The target was a winged helix-turn-helix domain-containing protein from Thermodesulfobacteriota, or possibly one domain of it: MTASTQRMTIMCHLQRFRTLNTLESREILDVLHPAARVMELRRSGIKIDTVWTFEAAHIGGRRHRVACYILGDEEVQP

The starting binder was a nanobody (VHH) of 114 residues: QVQLVETGGGLVQPGGSLRLSCTASGFTKSSNYRTWYRQAPGKQRELVAVIYNNLNETNYTDSVRGRFTISRDNTKNMVYLQMNSLKPEDTAVYYCNVFSTRSWGQGTQVTVSS

A model of the two together, with the target as the first chain:
């Protein structure tokens, strides 16, 4: 999957669902490393916020920080 | 405020062509990309095409790939969508926009009917 295809796949997902975490990116979108693609989209002017979430600690009691990308609004006026 | 004006829609037979145009005012130089969306009656608005000026890249949804071409004229601050080999399922109101805005223009109606 090319970087161009990955960017379009991420954009389509964000357009429909407004959020994308790294687990969804890997498992649903087959985009293993979304961070670089998100950086490229941000450089193009797309408003994408990154927040950190945690996986459930029910498996082995461990917690993993997972990036979650959230589509922001381009034009929000008071 | 962004004001987006789409033009070029119309009634066309299957297999025909149309060229849509988009003018944006307000902040057009703040973004290095433009998008086209469409919304068919009773359906959710969907992404159709994107052009990233800073990446020299265009992309399309699978249903229009090979038939539609997005382009940009930076000197006129215009974005175009050339639509060839039109099909009845392309019937929709077409909008140009930036990806994450909530401001939408009136759109331009494209009707593909025999």
């Amino acid at each position: 999957m090319t970087a161009s295809t990955q960017r379009m796949t991420i954009m389509c997902h964000l357009q429909r669902f407004r959020t994308l975490n790294t687990l969804e990116s890997r498992e649903i979108l087959d985009v293993l490393h979304p961070a670089a693609r998100v950086m490229e989209l941000r450089r193009s002017g797309i408003k994408i916020d990154t927040v950190w979430t945690f996986e459930a600690a029910h498996i082995g009691g461990r917690r993993h920080r997972v990036a979650c990308y959230i589509l922001g609004d381009e034009e929000v006026q008071p | 405020q962004v004001q987006l004006v789409e033009t070029g829609g119309g009634l066309v037979q299957p297999g025909g062509s149309l060229r849509l145009s988009c003018t944006a005012s307000g902040f057009t130089k703040s973004s290095n990309y433009r998008t086209w969306y469409r919304q068919a009656p009773g359906k959710q608005r969907e992404l159709v095409a994107v052009i990233y000026n800073n990446l020299n890249e265009t992309n399309y949804t699978d249903s229009v790939r090979g038939r539609f071409t997005i382009s940009r004229d930076n000197t006129k601050n215009m974005v175009y969508l050339q639509m060839n080999s039109l099909k009845p399922e392309d019937t929709a109101v077409y909008y140009c926009n930036v990806f994450s805005t909530r401001s939408w223009g009136q759109g331009t109606q494209v009707t593909v009917s025999s």

Residues are numbered sequentially along each chain, not by an antibody scheme. All structures and binding effects described here were computed, and none was measured in an experiment.

In the starting model, the binder's CDR2 lay against a helical surface that included target S4, R7, M8, M11, L41 and S44. CDR1 met target S44, G45 and I46, while CDR3 reached from target M11 and Q15 to strand residue L71 and the acidic loop residues D73 and E74. Each design was made from, and compared with, the best one so far, called the current lead.

## Design 1: E57Y

Binder E57, in CDR2, formed a hydrogen bond with target S4 and a salt bridge with target R7. Substituting tyrosine gave a poorer predicted binder that could not be placed reliably on the target. Losing the negative charge beside the arginine was a plausible cause.

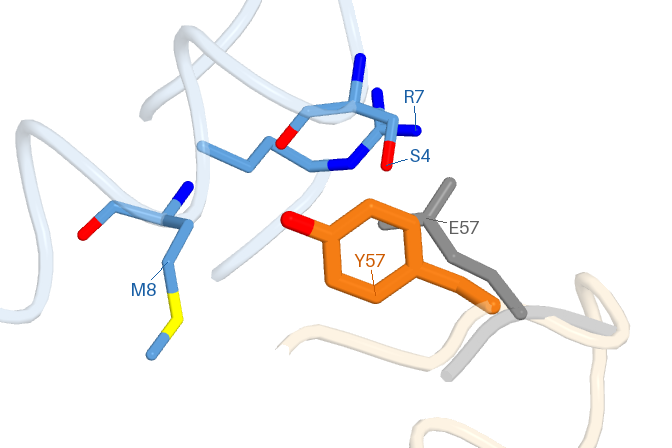
E57Y near target S4, R7 and M8, with the old side chain in gray, the new one in orange and target residues in blue. Each close-up shows one of several predicted models, with close polar atoms joined by dashes; the text follows the consensus of the predictions, so the two can differ.

## Design 2: T101V

Valine replaced T101 of CDR3, which only grazed target E74. Computed binding was essentially unchanged, and the substitution was not kept. Valine rested against E74, but a nonpolar contact with an acidic residue apparently added little.

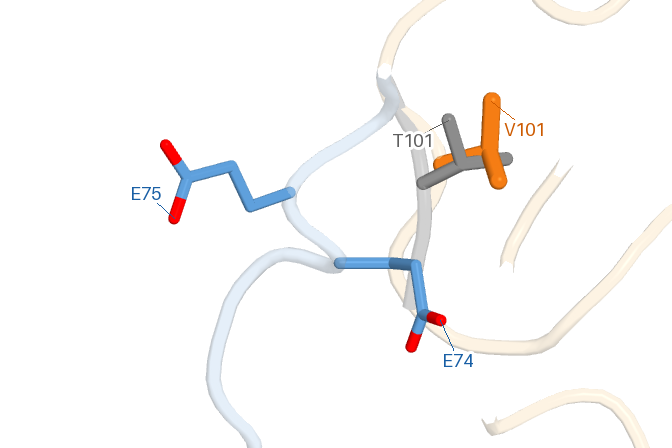
T101V beside target E74 and E75.

## Design 3: S100R

S100 of CDR3 touched target L71 and D73 and hydrogen-bonded to the backbone of G72 and E74. Arginine here was disfavored by the calculation, and no dependable complex emerged. Despite the acidic neighborhood, it was probably too long for the space that serine occupied.

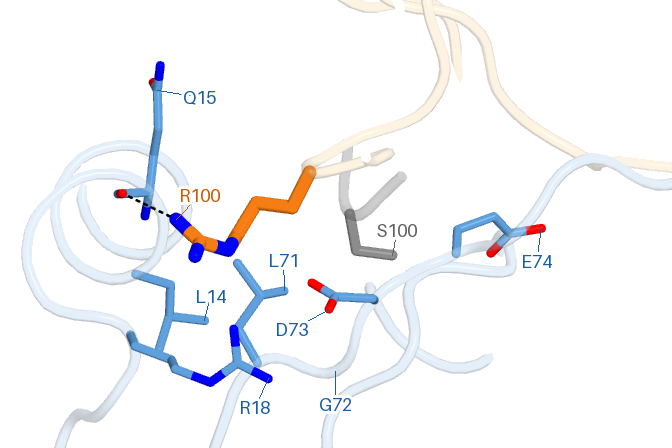
S100R with target Q15, R18 and L71 through E74.

## Design 4: F27G

F27 of CDR1, which had no lasting contact with the target, became glycine. The calculation showed no clear preference, so the current lead stayed. Glycine made no stable contact either, suggesting that the ring contributed little in this arrangement.

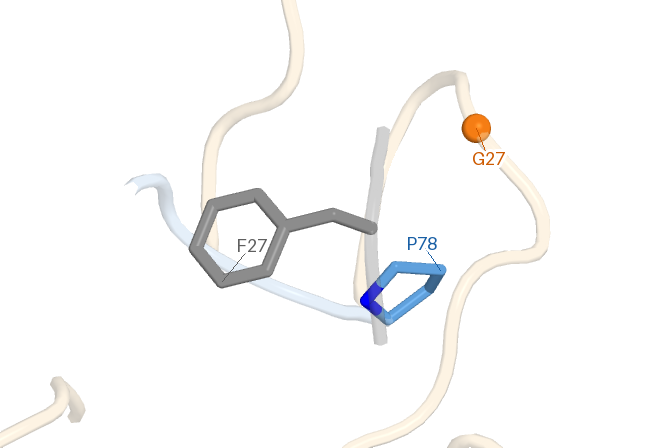
F27G shown with target P78.

## Design 5: S100Y

Tyrosine replaced S100, the serine bonded to the target backbone at G72 and E74. Computed binding went down, and the binder's position became uncertain. As with arginine, bulk seemed the likely difficulty so close to the target's main chain.

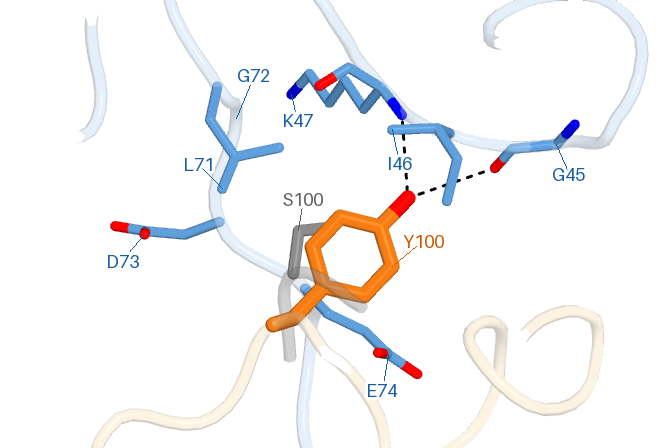
S100Y among target I46, K47 and L71 through E74.

## Design 6: L55D

L55 of CDR2, which leaned on target R7, was changed to aspartate. This design underperformed in silico and had no well-defined docking arrangement. Aspartate might have paired with the arginine's charge, but leucine may have been more useful against its hydrocarbon stem.

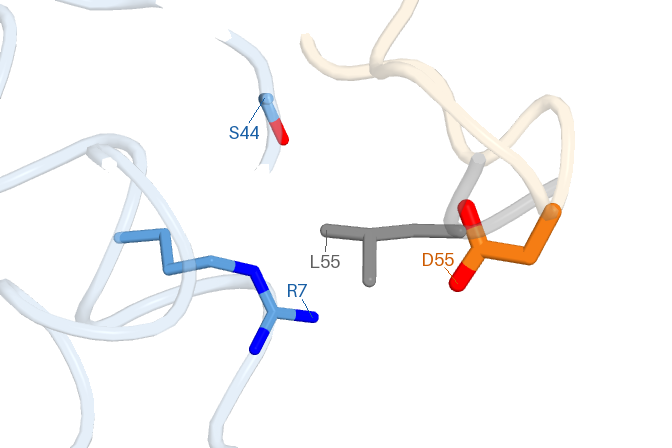
L55D near target R7 and S44.

## Design 7: F27K, V50L, N54Y and E57N

Of the binder residues replaced, F27 had no regular partner, V50 brushed target M8 and M11, N54 hydrogen-bonded to target S44, and E57 engaged target S4 and R7. The combination was a poorer predicted binder, with no trustworthy contacts to inspect. Removing the charge at position 57 may have contributed, although no substitution was isolated.

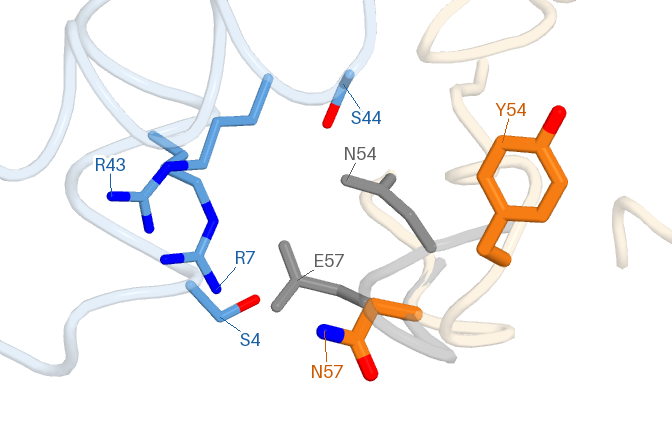
E57N and N54Y with target S4, R7, R43 and S44.

## Design 8: N54F

N54 of CDR2 sat against target S44 and shared a hydrogen bond with it. With phenylalanine in its place, computed binding fell and the model found no convincing fit. A phenyl ring cannot reproduce an amide's hydrogen bonding, which possibly explained the loss.

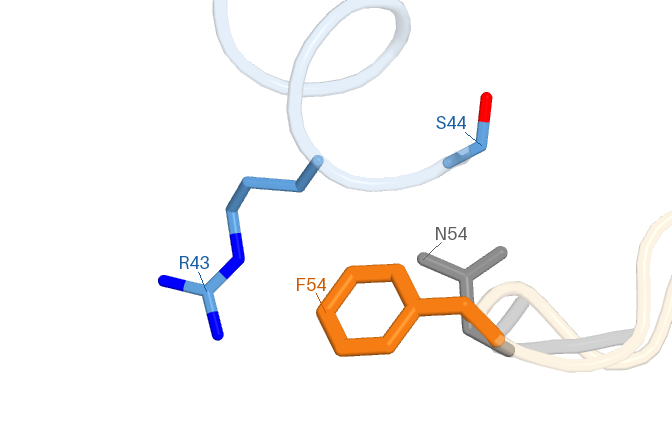
N54F beside target R43 and S44.

## Design 9: Y52F, L55R, V98I and S100R

In CDR2, Y52 had covered target M11, L41 and S44, and L55 had touched target R7. In CDR3, V98 had met target E74, and S100 had bonded to the same loop. The calculation disfavored these substitutions and left the complex unresolved. S100R had been detrimental alone, so little could be inferred about the others.

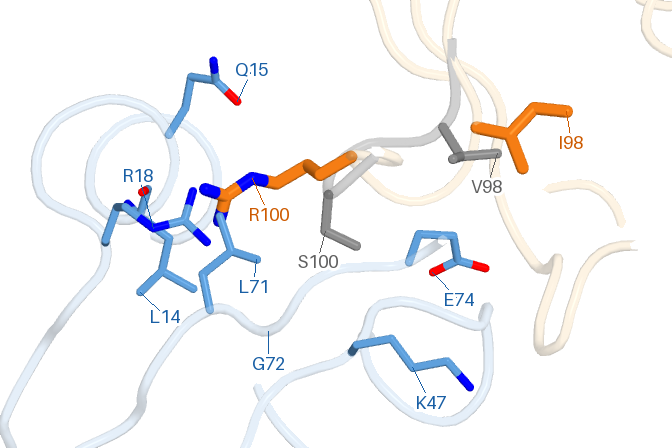
S100R and V98I with target Q15, R18, L71 and E74.

## Design 10: Y52G

Glycine removed the ring that binder Y52 laid on target M11, L41 and S44. The result was a poorer predicted binder of uncertain orientation. The substitution probably uncovered a largely hydrophobic patch and may also have loosened CDR2.

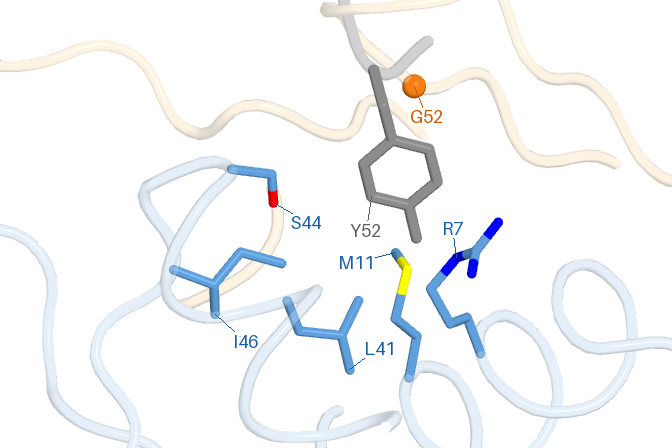
Y52G opposite target M11, L41, S44 and I46.

## Design 11: N59M

N59 of CDR2 hydrogen-bonded to both the side chain and backbone of target S4 and touched target M8. Methionine at this position underperformed in silico, yielding no reliable structure for the complex. Any nonpolar contact it offered presumably could not repay the lost hydrogen bonds.

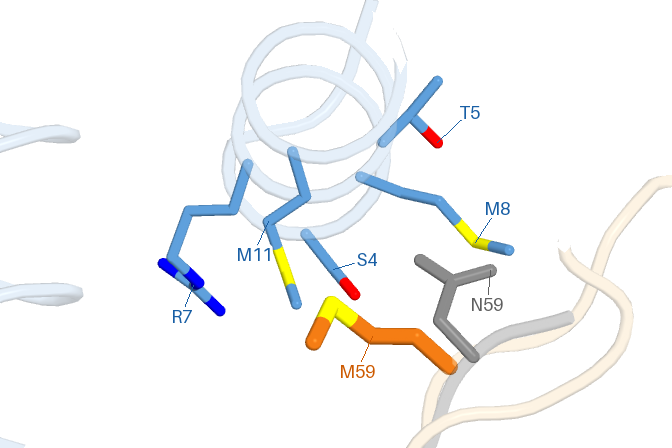
N59M near target S4, T5 and M8.

## Design 12: Y52F

Phenylalanine removed only the hydroxyl from binder Y52, the residue covering target M11, L41 and S44. Computed binding went up, and this design became the current lead. F52 kept those contacts and also reached target I46. A less polar ring seemed to suit the patch in this setting.

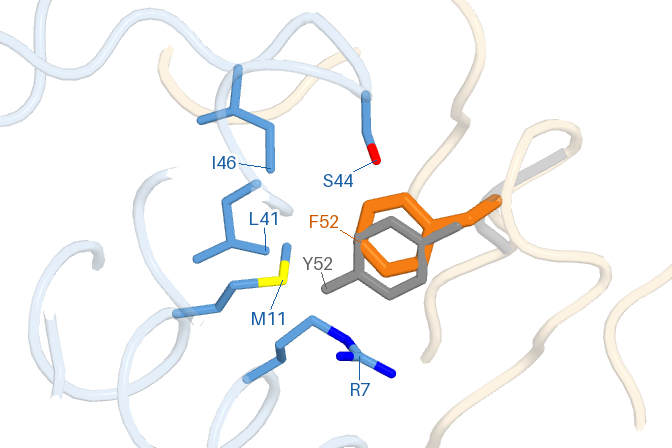
Y52F opposite target M11, L41, S44 and I46.

## Design 13: Y33N, F52Y, N54I and T101S

In the current lead, Y33 of CDR1 lay across target S44, G45 and I46 and hydrogen-bonded to target E74. Binder F52 covered the hydrophobic patch, while N54 bonded to target S44 and T101 to the backbone of target E74. Together, the substitutions were disfavored by the calculation.

Binder Y52 retained the patch and I54 rested on target S44 and G45, but N33 only skimmed its partners and S101 scarcely reached target Q15. The hydrogen bonds lost at the substituted positions may have outweighed those gained elsewhere, including one from binder Q44 to target R16.

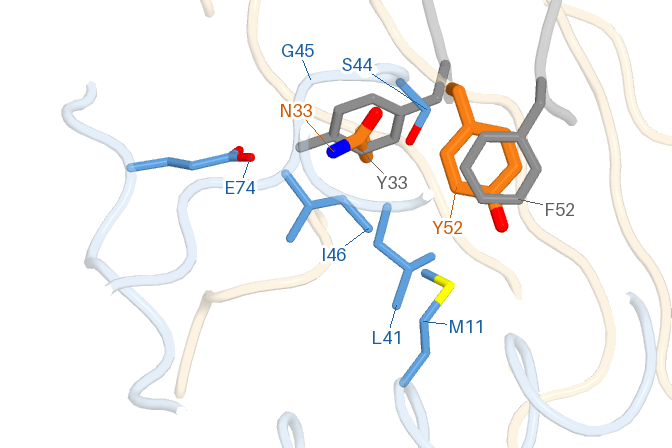
F52Y and Y33N with target M11, L41, S44, G45, I46 and E74.

## Design 14: E57Q

Glutamine replaced binder E57, the partner of target S4 and R7. Computed binding dropped sharply, and the binder had no clear placement. Because glutamine preserves glutamate's approximate shape without its charge, this pointed to the salt bridge as important in the current lead.

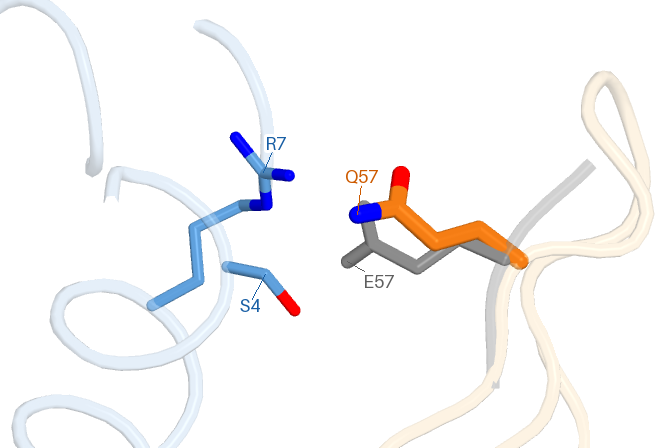
E57Q beside target S4 and R7.

## Design 15: Y33W, F52L, L55F and N59S

These substitutions altered binder Y33 near target G45 and E74, F52 on the hydrophobic patch, L55 against target R7, and N59 at target S4 and M8. The design was a far poorer predicted binder. With no credible complex, the cause could not be assigned, although replacing N59 had been unfavorable before.

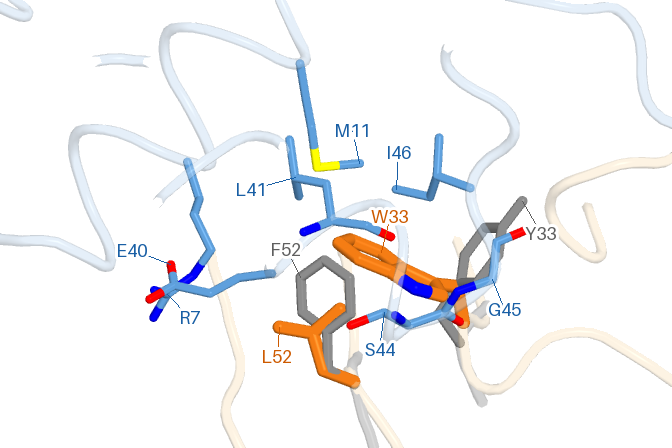
Y33W and F52L with target M11, L41, S44, G45 and I46.

## Design 16: Y33N

Binder Y33, which spanned target S44 to I46 and bonded to E74, was changed to asparagine on its own. This design outperformed the current lead in silico and replaced it, carrying F52 forward.

N33 hydrogen-bonded to the backbone of target S44. Binder T28 gained a hydrogen bond to target E74, and binder F27 a main-chain bond to target Q77, while some contacts disappeared, including binder N32 with target S44. The smaller side chain may have let CDR1 settle differently, a benefit not evident among the other substitutions of design 13.

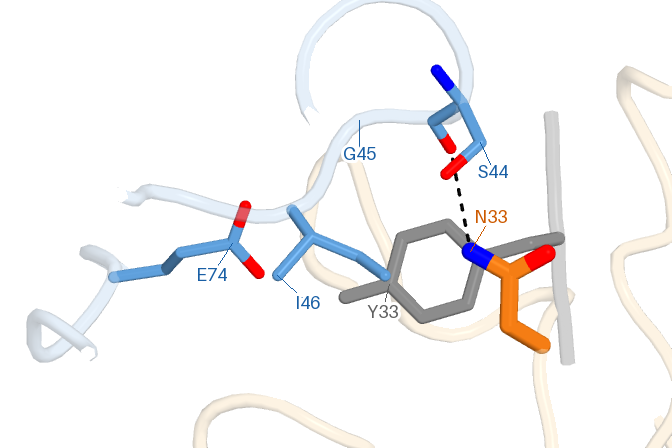
Y33N near target S44, G45, I46 and E74.

## Design 17: N32Y, F52Y, N53K and S100G

Binder N32 and N53 now lacked consistent contacts. Binder F52 touched target R7, M8, M11, L41 and I46, and S100 hydrogen-bonded to target E74. The combined substitutions were favored by the calculation, and all passed into the current lead.

The binder shifted on the target. Its Y32 lay against target E74 and V76 and bonded to the backbone of Q77, its Y52 occupied the hydrophobic patch, and its K53 touched target G45. The backbone of binder G100 hydrogen-bonded to target Q15 and R18, while the bonds recently gained by binder F27 and T28 were lost. A longer reach at position 32 and less bulk at position 100 may have supported the new arrangement, but no single substitution could be credited.

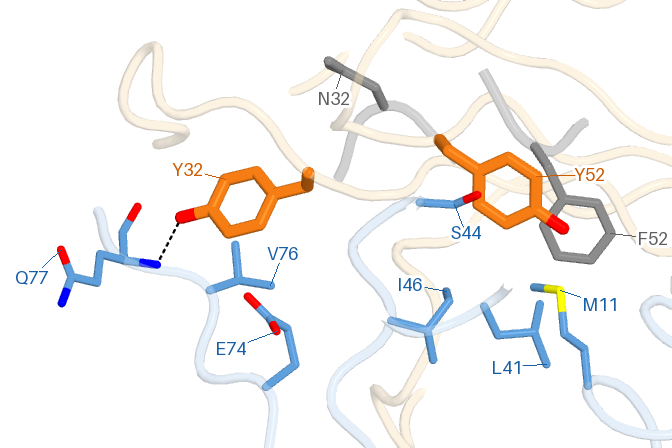
F52Y and N32Y with target M11, L41, I46, E74, V76 and Q77.

## Design 18: N33S, Y52M, K53R and T58P

Binder N33 bonded to the backbone of target G45 and touched I46. Binder Y52 covered the patch, K53 met target G45, and T58 had no persistent partner. With these replaced, computed binding went down steeply and no reliable arrangement remained. Loss of the ring, the shorter serine or proline's restriction of the backbone could each have played a part.

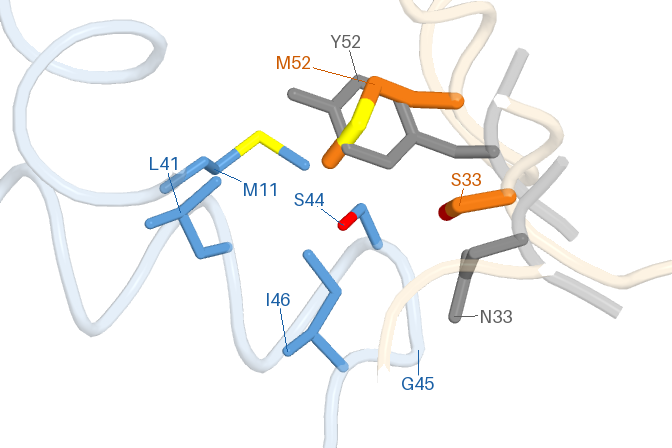
Y52M and N33S with target M11, L41, S44, G45 and I46.

## Design 19: Y52L

Leucine replaced binder Y52, which contacted target M11, L41, S44 and I46. The design underperformed in silico and was set aside.

L52 kept these partners except I46, and the binder moved. Its Y32 lost contact with target E74 and V76, and its T28 with target P78. Gains elsewhere, including a salt bridge from binder E57 to target R7, apparently did not compensate. Position 52 seemed to need the breadth of an aromatic ring as well as hydrophobicity.

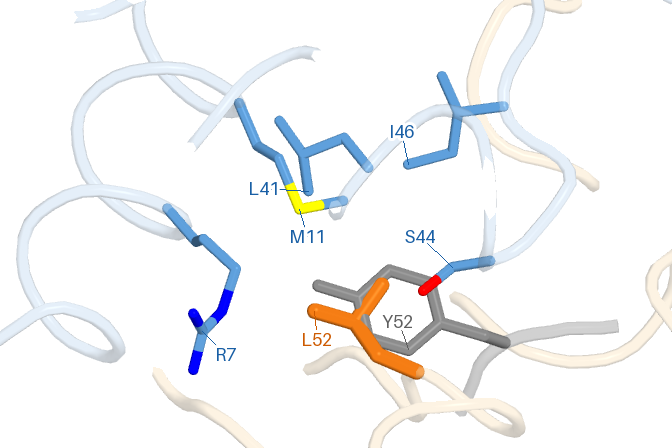
Y52L opposite target R7, M11, L41, S44 and I46.

## The resulting binder

Design 17 was the best overall and a far better predicted binder than the start. Its sequence was: QVQLVETGGGLVQPGGSLRLSCTASGFTKSSYNRTWYRQAPGKQRELVAVIYKNLNETNYTDSVRGRFTISRDNTKNMVYLQMNSLKPEDTAVYYCNVFGTRSWGQGTQVTVSS

It carried N32Y, Y33N, N53K and S100G, with position 52 restored to tyrosine, and its interface was modelled with confidence.

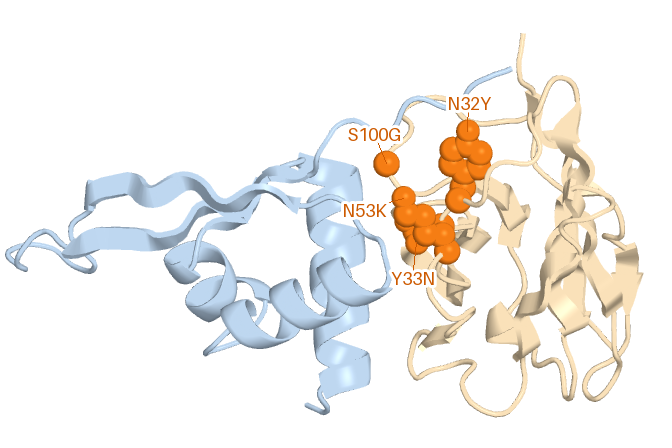
The whole final complex, with the target in pale blue, the binder in pale orange and side chains that differ from the start as orange spheres.

## What the predictions favored

The predictions favored a hydrophobic center, with an aromatic residue at binder position 52 over target M11, L41 and I46. Phenylalanine was preferred to tyrosine in the only direct comparison, although tyrosine served in the best design. Binder F99, never varied, covered target M11, Q15, I46 and L71 alongside it.

Around this center, the calculation favored compact hydrogen-bonding side chains: binder N33 at the backbone of target G45, N54 at target R43 and S44, and N59 at target S4. Glutamate was preferred at binder position 57, though it was tested only while paired with target R7, and in the best design it bonded to target S44 instead. Binder Y32, reaching toward the target's C-terminal loop, K53 and G100 were supported only as part of a group.

The substitutions to avoid, according to the predictions, were those that put bulk at binder position 100, removed the ring at 52, neutralized 57, placed aspartate at 55, or exchanged the amides at 54 and 59 for hydrophobic side chains.